Student: What surface of the target does this binder cover? The target is protein activator of alkane oxidation PraB, from Dyella, possibly one domain of it, and the binder is a nanobody.
Target sequence: MSLTLTKALVFGSMLAAGALSASSAFAYHANPVNTTFTATGPTSMTALGVPIPCTSTFVLVTDGSGNVRVTAASFSGSRVCSDLKAMNLPWTVSISSLTIATIQGVSVTTPFGMRCAGNVGATVDNSKSEITLNGSLGTCTVNGTLSVTPTFSISN
Starting nanobody: EVQLVESGGGLVQAGGSLRLSCAASGFTRRIALSTWYRQAPGKEREWVAAIFRSGGTLYADSVKGRFTISRDNSKNTVYLQMNSLKPEDTAVYYCNVVTRVGPFTVDEYWGQGTQVTVSS

In silico complex, binder last:
Amino acid sequence: MSLTLTKALVFGSMLAAGALSASSAFAYHANPVNTTFTATGPTSMTALGVPIPCTSTFVLVTDGSGNVRVTAASFSGSRVCSDLKAMNLPWTVSISSLTIATIQGVSVTTPFGMRCAGNVGATVDNSKSEITLNGSLGTCTVNGTLSVTPTFSISN
Amino acid sequence: EVQLVESGGGLVQAGGSLRLSCAASGFTRRIALSTWYRQAPGKEREWVAAIFRSGGTLYADSVKGRFTISRDNSKNTVYLQMNSLKPEDTAVYYCNVVTRVGPFTVDEYWGQGTQVTVSS
């Protein structure tokens, strides 16, 4: 999956060479900056065809430029959920549009020795401060909707 | 030689009960996960219930409250107690067992299946 900021950063080619400085304004970033968020909600991770529904809680942190990292993850809801372990933290987040992000380097270890690991696509709904996961995590799949507090949004 | 022997299937009237068994033998590694799946005619195989080595259990929504998965470690046998059976539970039921081979590697084994038929 591409982390491209390429053409989206292009204003119709501005003539002013002095406008050189303007083209950098097109990178997507999260708001507010320098803030810690909690994303919580129902999720399901499917490994070997076995869906594991949990309540997932993630800690997101933005830096001064609005770059996002996931610094903690925990899973609750059933005995099986407490046996899931997030690994390879922190996970960096690549933001490719107002609604699309990729969480990179995700790894979750199951109690039966299988690791679900890879990049995870996420859809962001600024109006609801929600993140939706629906897709692959390596050989596993993940689905879920997380409410993010305080209010979280993407802009460019 | 690894063997999974399923038993307990049959014909039963709606509202009735059956107990499926899956006896595992020949395993040199501890079983980490045991699972029941089912496949109805014309449908894809679907997950039904799972029991982990830790004792944790999970159930598909369609069977929750009616089916119970359990394990007898002394016999290396996993059971599926199926109560309040409905015609839509009619399927071939498959036992699946997973063993841990390495830090992140598993072996997966399947039984041959046992037919459950629920008449209305």

Tutor: It covers a largely apolar patch. Strand residues Val50, Pro51, Ile52, Gly113, Met114 and Arg115 of the target form its middle, loop residues Leu48, Gly49, Pro111 and Phe112 lie beside them, and helix residues Arg79 and Val80 add a charged edge. On the binder, Ala32 and Leu33 (CDR1) meet Phe112, Phe52 and Leu58 (CDR2) reach Val80, and CDR3 runs along Leu48 and the Gly113 to Arg115 strand. Framework Trp47 covers Val50 and Pro51, while the Tyr37 side chain hydrogen-bonds to the backbone of Leu48. Numbering simply counts along each chain. Structures and binding changes alike are computed, taken from how a prediction model rates each variant's interface, not from measurements.

Student: The first mutant pairs Gly56Tyr in CDR2 with Val106Asp in CDR3. What do the old residues touch?

Tutor: Gly56 makes slight contact with the target's Arg79 and Val80, and Val106 grazes Leu48, Phe112, Gly113 and Met114. The mutant ranks far worse than the starting design, which stays the incumbent. Its predicted pose is too uncertain to read contacts from. Asp106 probably brings unwelcome charge to apolar surroundings, but the pair cannot tell us how the blame divides.

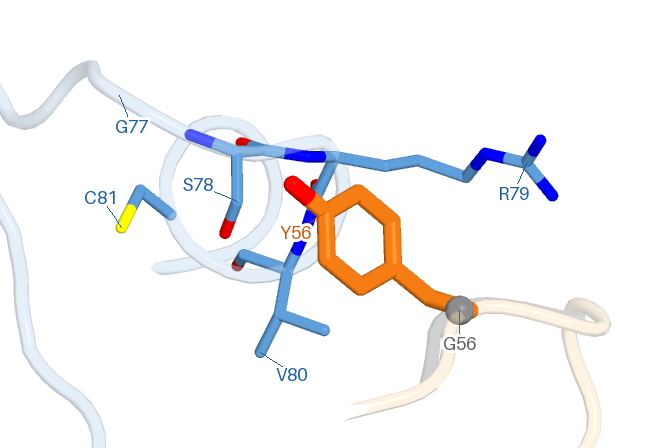
Gly56Tyr laid onto the earlier design's pose, with the old side chain gray, the new one orange, and target residues including Arg79 and Val80 blue. Each close-up shows one of several predicted models, with close polar atoms joined by dashes; the discussion ignores those that don't recur across predictions.

Student: Now Val106Trp alone. Does a large aromatic suit that spot, where valine only grazes the target?

Tutor: Predicted affinity is essentially unchanged, so the incumbent keeps Val106. Trp106 lies against the target's Met114, a firmer contact than valine makes. Presumably the site accepts apolar bulk without profiting from it.

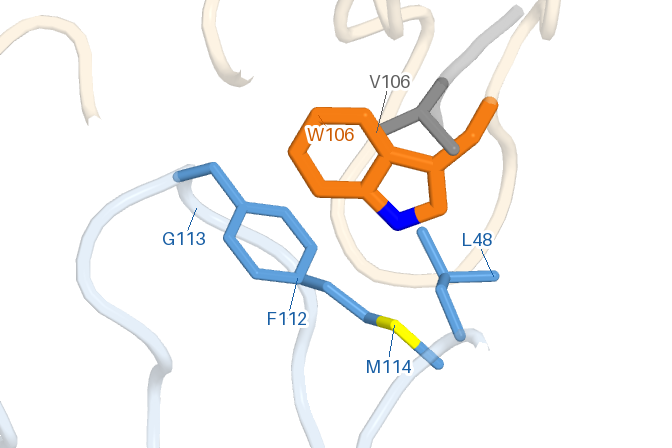
Val106Trp beside the target's Leu48, Phe112, Gly113 and Met114.

Student: Next come Thr57Tyr in CDR2 and Phe104Gln in CDR3, together.

Tutor: Thr57 touches the target's Val80 only lightly, while Phe104 rests on Arg115. This mutant ranks level with the incumbent, which is retained. Tyr57 still has just a light contact with Val80. Gln104 stays against Arg115 and adds a hydrogen bond to it, so a polar contact may stand in for the aromatic one, though the pair doesn't isolate either mutation.

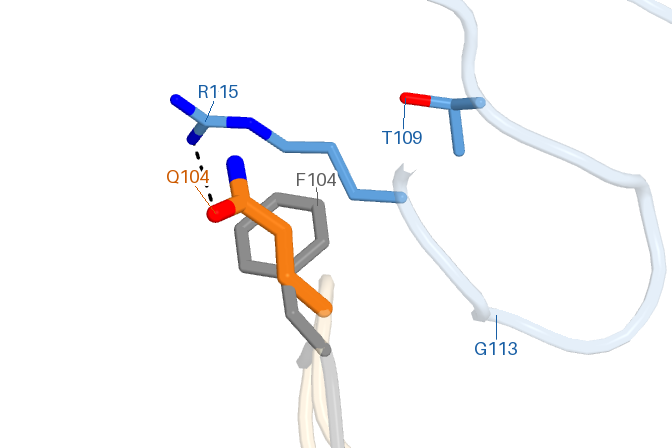
Phe104Gln near the target's Thr109, Gly113 and Arg115.

Student: What about Leu58Ser in CDR2?

Tutor: Leu58 sits against the target's Ile52 and Val80. With serine there, the mutant is a poorer predicted binder, and the incumbent stands. The binder shifts in its pose: Ser58 has only faint contact with Pro51 and Pro53, although Phe52 of the binder now reaches Ile52. A small polar side chain likely replaces too little of leucine's apolar contact.

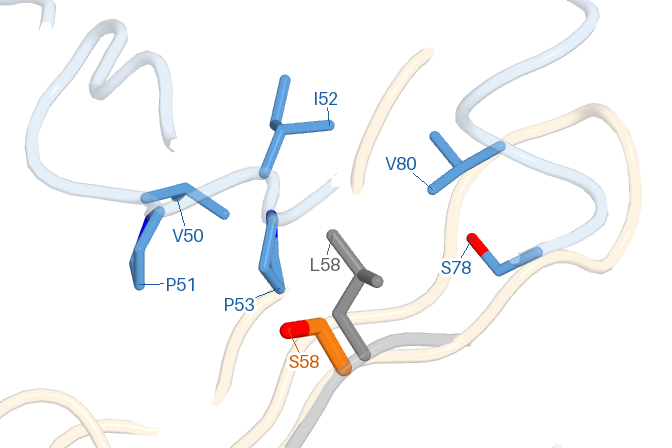
Leu58Ser over the target's Val50, Pro51, Ile52, Pro53, Ser78 and Val80.

Student: And Ser54Trp, also in CDR2?

Tutor: Ser54 lies near the target's Arg79 and Asp83, with little real contact. Predicted affinity decreases, so Ser54 stays in the incumbent. Trp54 does gain contact with Val80, but the binder's Leu58 loses Ile52. The bulky ring perhaps buys its contact at a neighbor's expense.

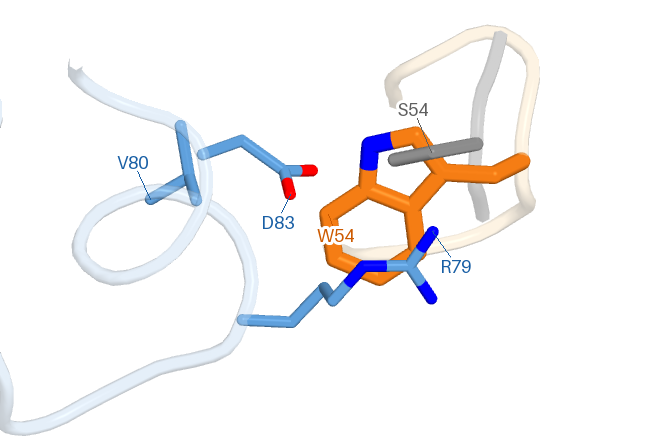
Ser54Trp near the target's Arg79, Val80 and Asp83.

Student: Try the opposite at that position: Ser54Gly, which removes the side chain altogether.

Tutor: It gives up serine's light touch on the target's Arg79 and Asp83. The mutant ranks about even with the incumbent, which is unchanged. Gly54 forms a hydrogen bond from its own backbone to Arg79, which may offset the lost side chain.

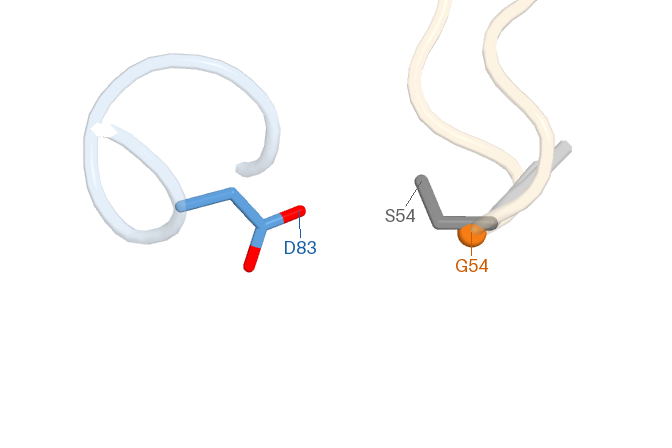
Ser54Gly near the target's Asp83.

Student: Leu33Phe in CDR1 keeps the residue apolar but makes it larger. How does that fare?

Tutor: Leu33 rests on the target's Phe112. The mutant ranks worse, and the incumbent keeps its leucine. Phe33 touches more, reaching Leu48 and Val50 as well as Phe112, so the contacts alone do not explain the drop. Possibly the larger ring fits this spot less comfortably.

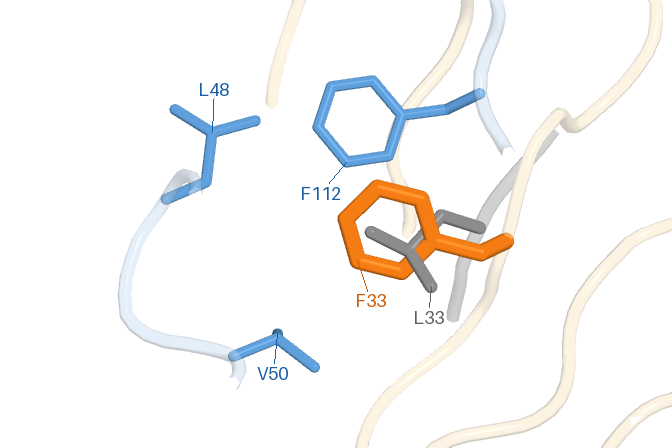
Leu33Phe against the target's Leu48, Val50 and Phe112.

Student: Back at position 58, consider Leu58Phe.

Tutor: The leucine being replaced covers the target's Ile52 and Val80. There is no real change in predicted affinity, and the incumbent carries on with Leu58. Phe58 keeps Val80 and adds Pro53 and Ser78, while the binder's Phe52 picks up Ile52. A large apolar residue seems able to do leucine's job here.

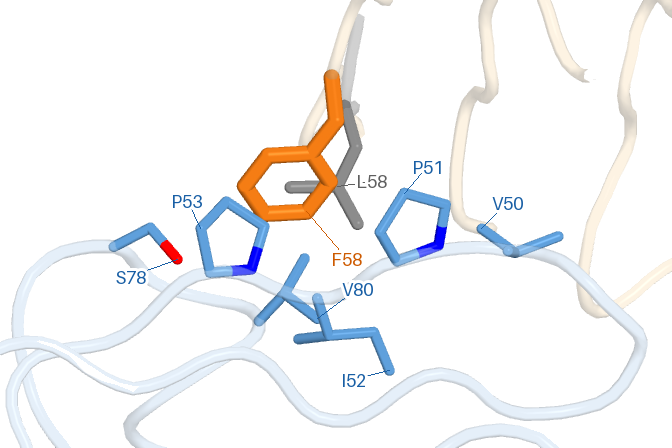
Leu58Phe over the target's Val50, Pro51, Ile52, Pro53, Ser78 and Val80.

Student: Then Leu58Ala, apolar but short?

Tutor: Again the contacts at stake are the target's Ile52 and Val80. This mutant is a far poorer predicted binder, so it is set aside. Ala58 just brushes Pro51. Ala50 of the binder gains Val50 and Phe52 gains Ile52, apparently without making up the loss. Lost side-chain size is the likely problem, though it doesn't explain why alanine falls further than serine.

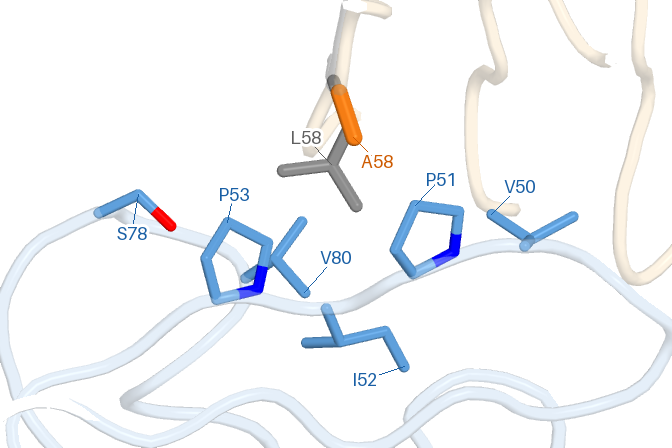
Leu58Ala over the target's Val50, Pro51, Ile52, Pro53, Ser78 and Val80.

Student: The next mutant joins Gly55Asp in CDR2 to Arg100Asn in CDR3.

Tutor: Gly55 has no lasting contact with the target, and Arg100 lies against Gly113. The outcome is a tie with the incumbent, which remains in place. Asp55 still touches nothing steadily, while the Asn100 side chain hydrogen-bonds to the backbone of the target's Phe112. That polar contact may compensate for the lost arginine, but the two mutations are not separated.

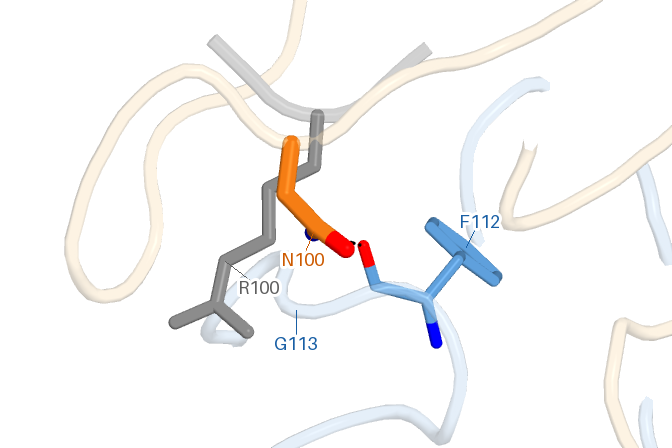
Arg100Asn beside the target's Phe112 and Gly113.

Student: Now two larger aromatics at once: Ala32Phe in CDR1 and Leu58Trp in CDR2.

Tutor: Ala32 sits on the target's Phe112, and Leu58 on Ile52 and Val80. Predicted affinity decreases sharply, and the incumbent holds. The model settles on no dependable pose, so there are no new contacts to interpret. Excess bulk is a plausible cause, but at which position we cannot say.

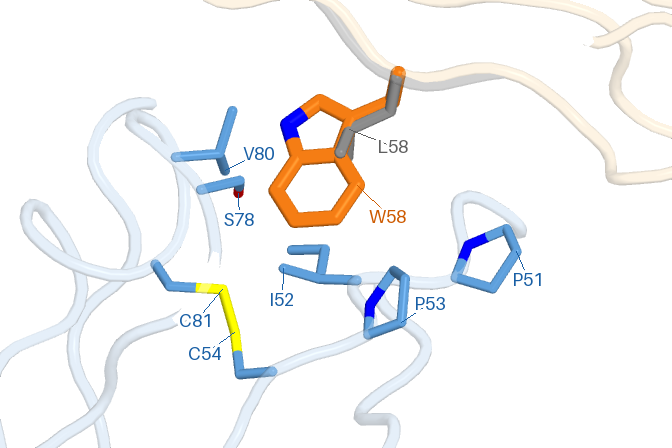
Leu58Trp laid onto the earlier design's pose, near target residues including Ile52, Pro53 and Val80.

Student: Gly56Ser adds only a small hydroxyl-bearing side chain in CDR2. Does it matter?

Tutor: Gly56 has slight contact with the target's Arg79 and Val80. The mutant ranks better, so Gly56Ser is carried forward in a new incumbent. Ser56 touches the same two residues just as lightly, while the binder's Arg100 gains contact with Phe112. A small polar residue evidently suits this charged edge, but the contacts hardly account for the gain.

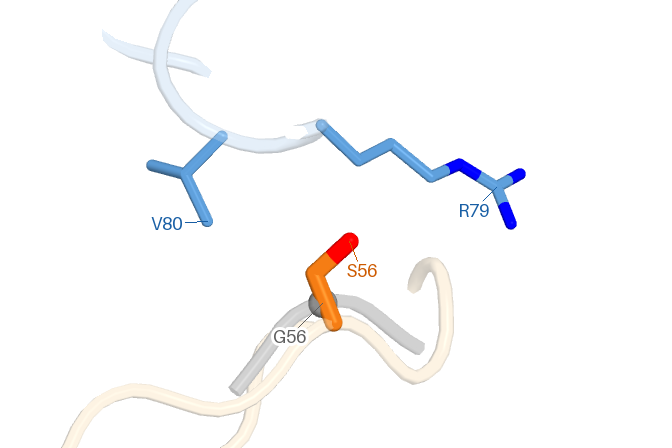
Gly56Ser near the target's Arg79 and Val80.

Student: On that background, test Arg29Val in CDR1 with Phe104Gly in CDR3.

Tutor: Arg29 has no stable contact with the target; Phe104 lies on Thr109 and Arg115. Predicted affinity increases, and both mutations enter the incumbent. Val29 remains without steady contact. Gly104 pairs backbone to backbone with Arg115, Val106 settles on Met114, Glu108 meets Leu48, and the Arg100 side chain hydrogen-bonds to the backbone of Pro111. Losing the bulky ring may let CDR3 lie closer to the strand, though the gain belongs to the pair.

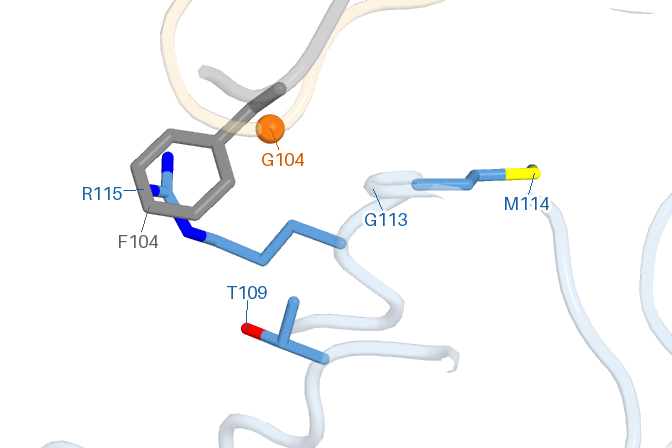
Phe104Gly along the target's Thr109, Gly113, Met114 and Arg115.

Student: Val98Phe enlarges another apolar CDR3 residue. What happens?

Tutor: Val98 lies against the target's Leu48. The mutant ranks far worse, leaving the incumbent as it is. Phe98 still meets Leu48, and Leu33 and Val106 join it there, while Ser56 hydrogen-bonds to Asp83. However, Tyr37 loses its hydrogen bond to the Leu48 backbone, and Arg100 loses Pro111 and Phe112. The extra bulk probably disturbs these neighbors.

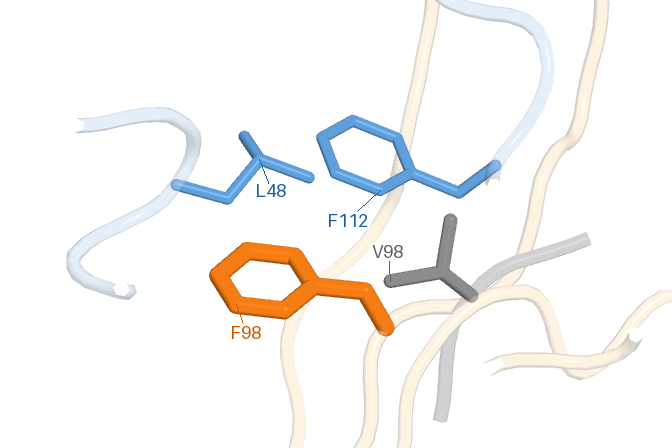
Val98Phe near the target's Leu48 and Phe112.

Student: Thr35Ser in CDR1 looks like a tiny change.

Tutor: It removes one methyl group from a residue that only lightly touches the target's Val50. Even so, it is a much poorer predicted binder, and the incumbent retains Thr35. The predicted pose is unreliable, and the old contact is too slight to explain so large a drop.

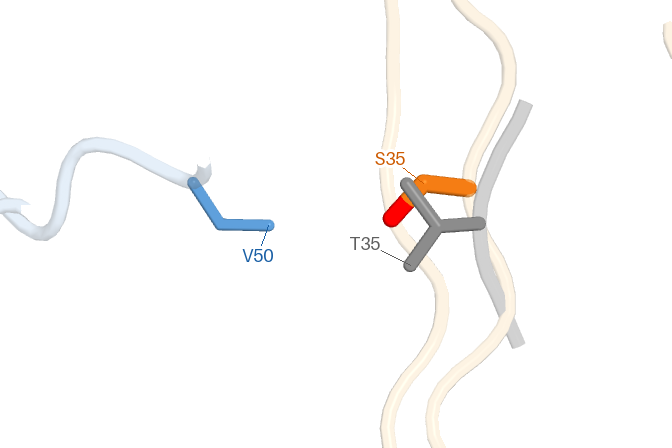
Thr35Ser near the target's Val50.

Student: Ala32Lys puts a long, charged side chain in CDR1. How does it compare?

Tutor: Ala32 rests on the target's Phe112. The mutant is a better predicted binder than the incumbent and takes its place, with Lys32 added. Lys32 still covers Phe112, but Arg100 gives up its contacts with Pro111, Phe112 and Gly113. Lysine's longer chain may serve Phe112 well; the contact list, which shows mostly losses, does not explain the improvement.

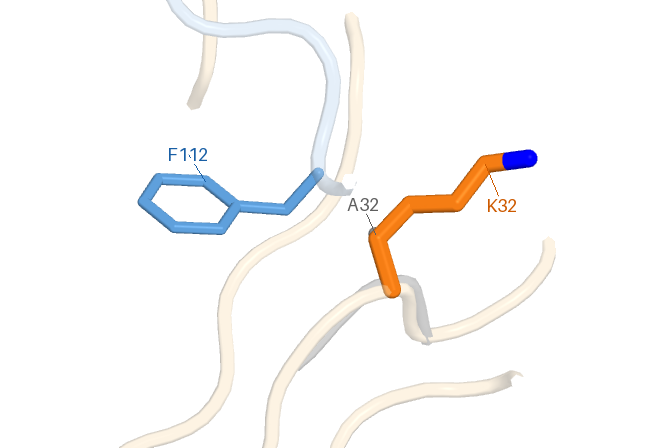
Ala32Lys against the target's Phe112.

Student: Finally, Ser56Arg, at the edge where serine has light contact with the target's Arg79 and Val80.

Tutor: The mutant ranks far worse, and the incumbent keeps Ser56. Arg56 forms a salt bridge with Asp83 and touches Val80, but it also crowds Arg79, another positive charge. In CDR3, Gly104 loses its backbone pairing with Arg115, and Val106 trades Phe112 and Met114 for Leu48. Charge repulsion probably outweighs the salt bridge.

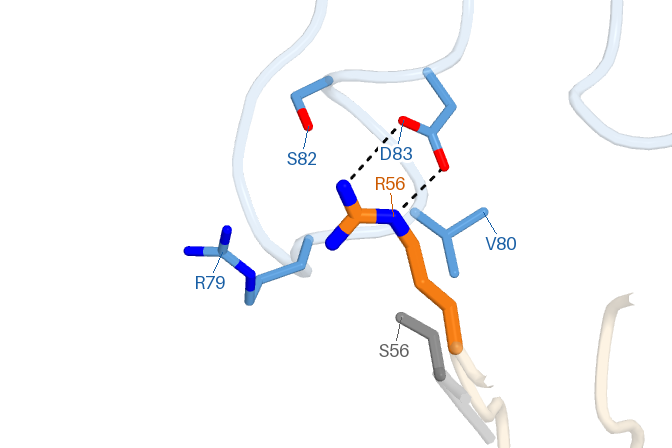
Ser56Arg among the target's Arg79, Val80, Ser82 and Asp83.

Student: So which design finishes on top?

Tutor: The one carrying Arg29Val, Ala32Lys, Gly56Ser and Phe104Gly. It ranks far better than the starting design, with a confidently predicted interface.
Final nanobody: EVQLVESGGGLVQAGGSLRLSCAASGFTVRIKLSTWYRQAPGKEREWVAAIFRSGSTLYADSVKGRFTISRDNSKNTVYLQMNSLKPEDTAVYYCNVVTRVGPGTVDEYWGQGTQVTVSS

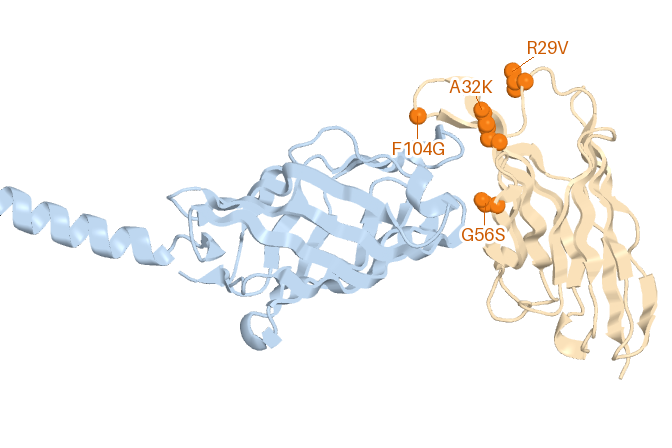
The whole final complex, with the target pale blue, the binder pale orange, and the side chains that differ from the start shown as orange spheres.

Student: What, then, does this target want from a binder?

Tutor: The predictions favor apolar side chains of the right size over the central patch. At 58, leucine or phenylalanine holds up, while serine and alanine are too small. Leucine at 33 and valine at 98 both outrank phenylalanine, so more bulk isn't automatically better. Phe52 and Trp47 also cover apolar target residues, and Tyr37 holds the Leu48 backbone; none of these three is tested directly, but keeping them is sensible.

Near the target's Arg79, small residues do best: serine over glycine at 56, and serine or glycine at 54. Avoid arginine at 56 and tryptophan at 54. At 32, lysine over Phe112 is favored above alanine; phenylalanine fails only alongside Leu58Trp, so its own effect is open.

Along the Gly113 to Arg115 strand, glycine at 104 allows backbone pairing, though its benefit is seen only together with Arg29Val. Position 106 favors an apolar residue, valine or tryptophan, and aspartate is suspect, though tested only with Gly56Tyr. Keep Thr35, even though its contacts don't show why.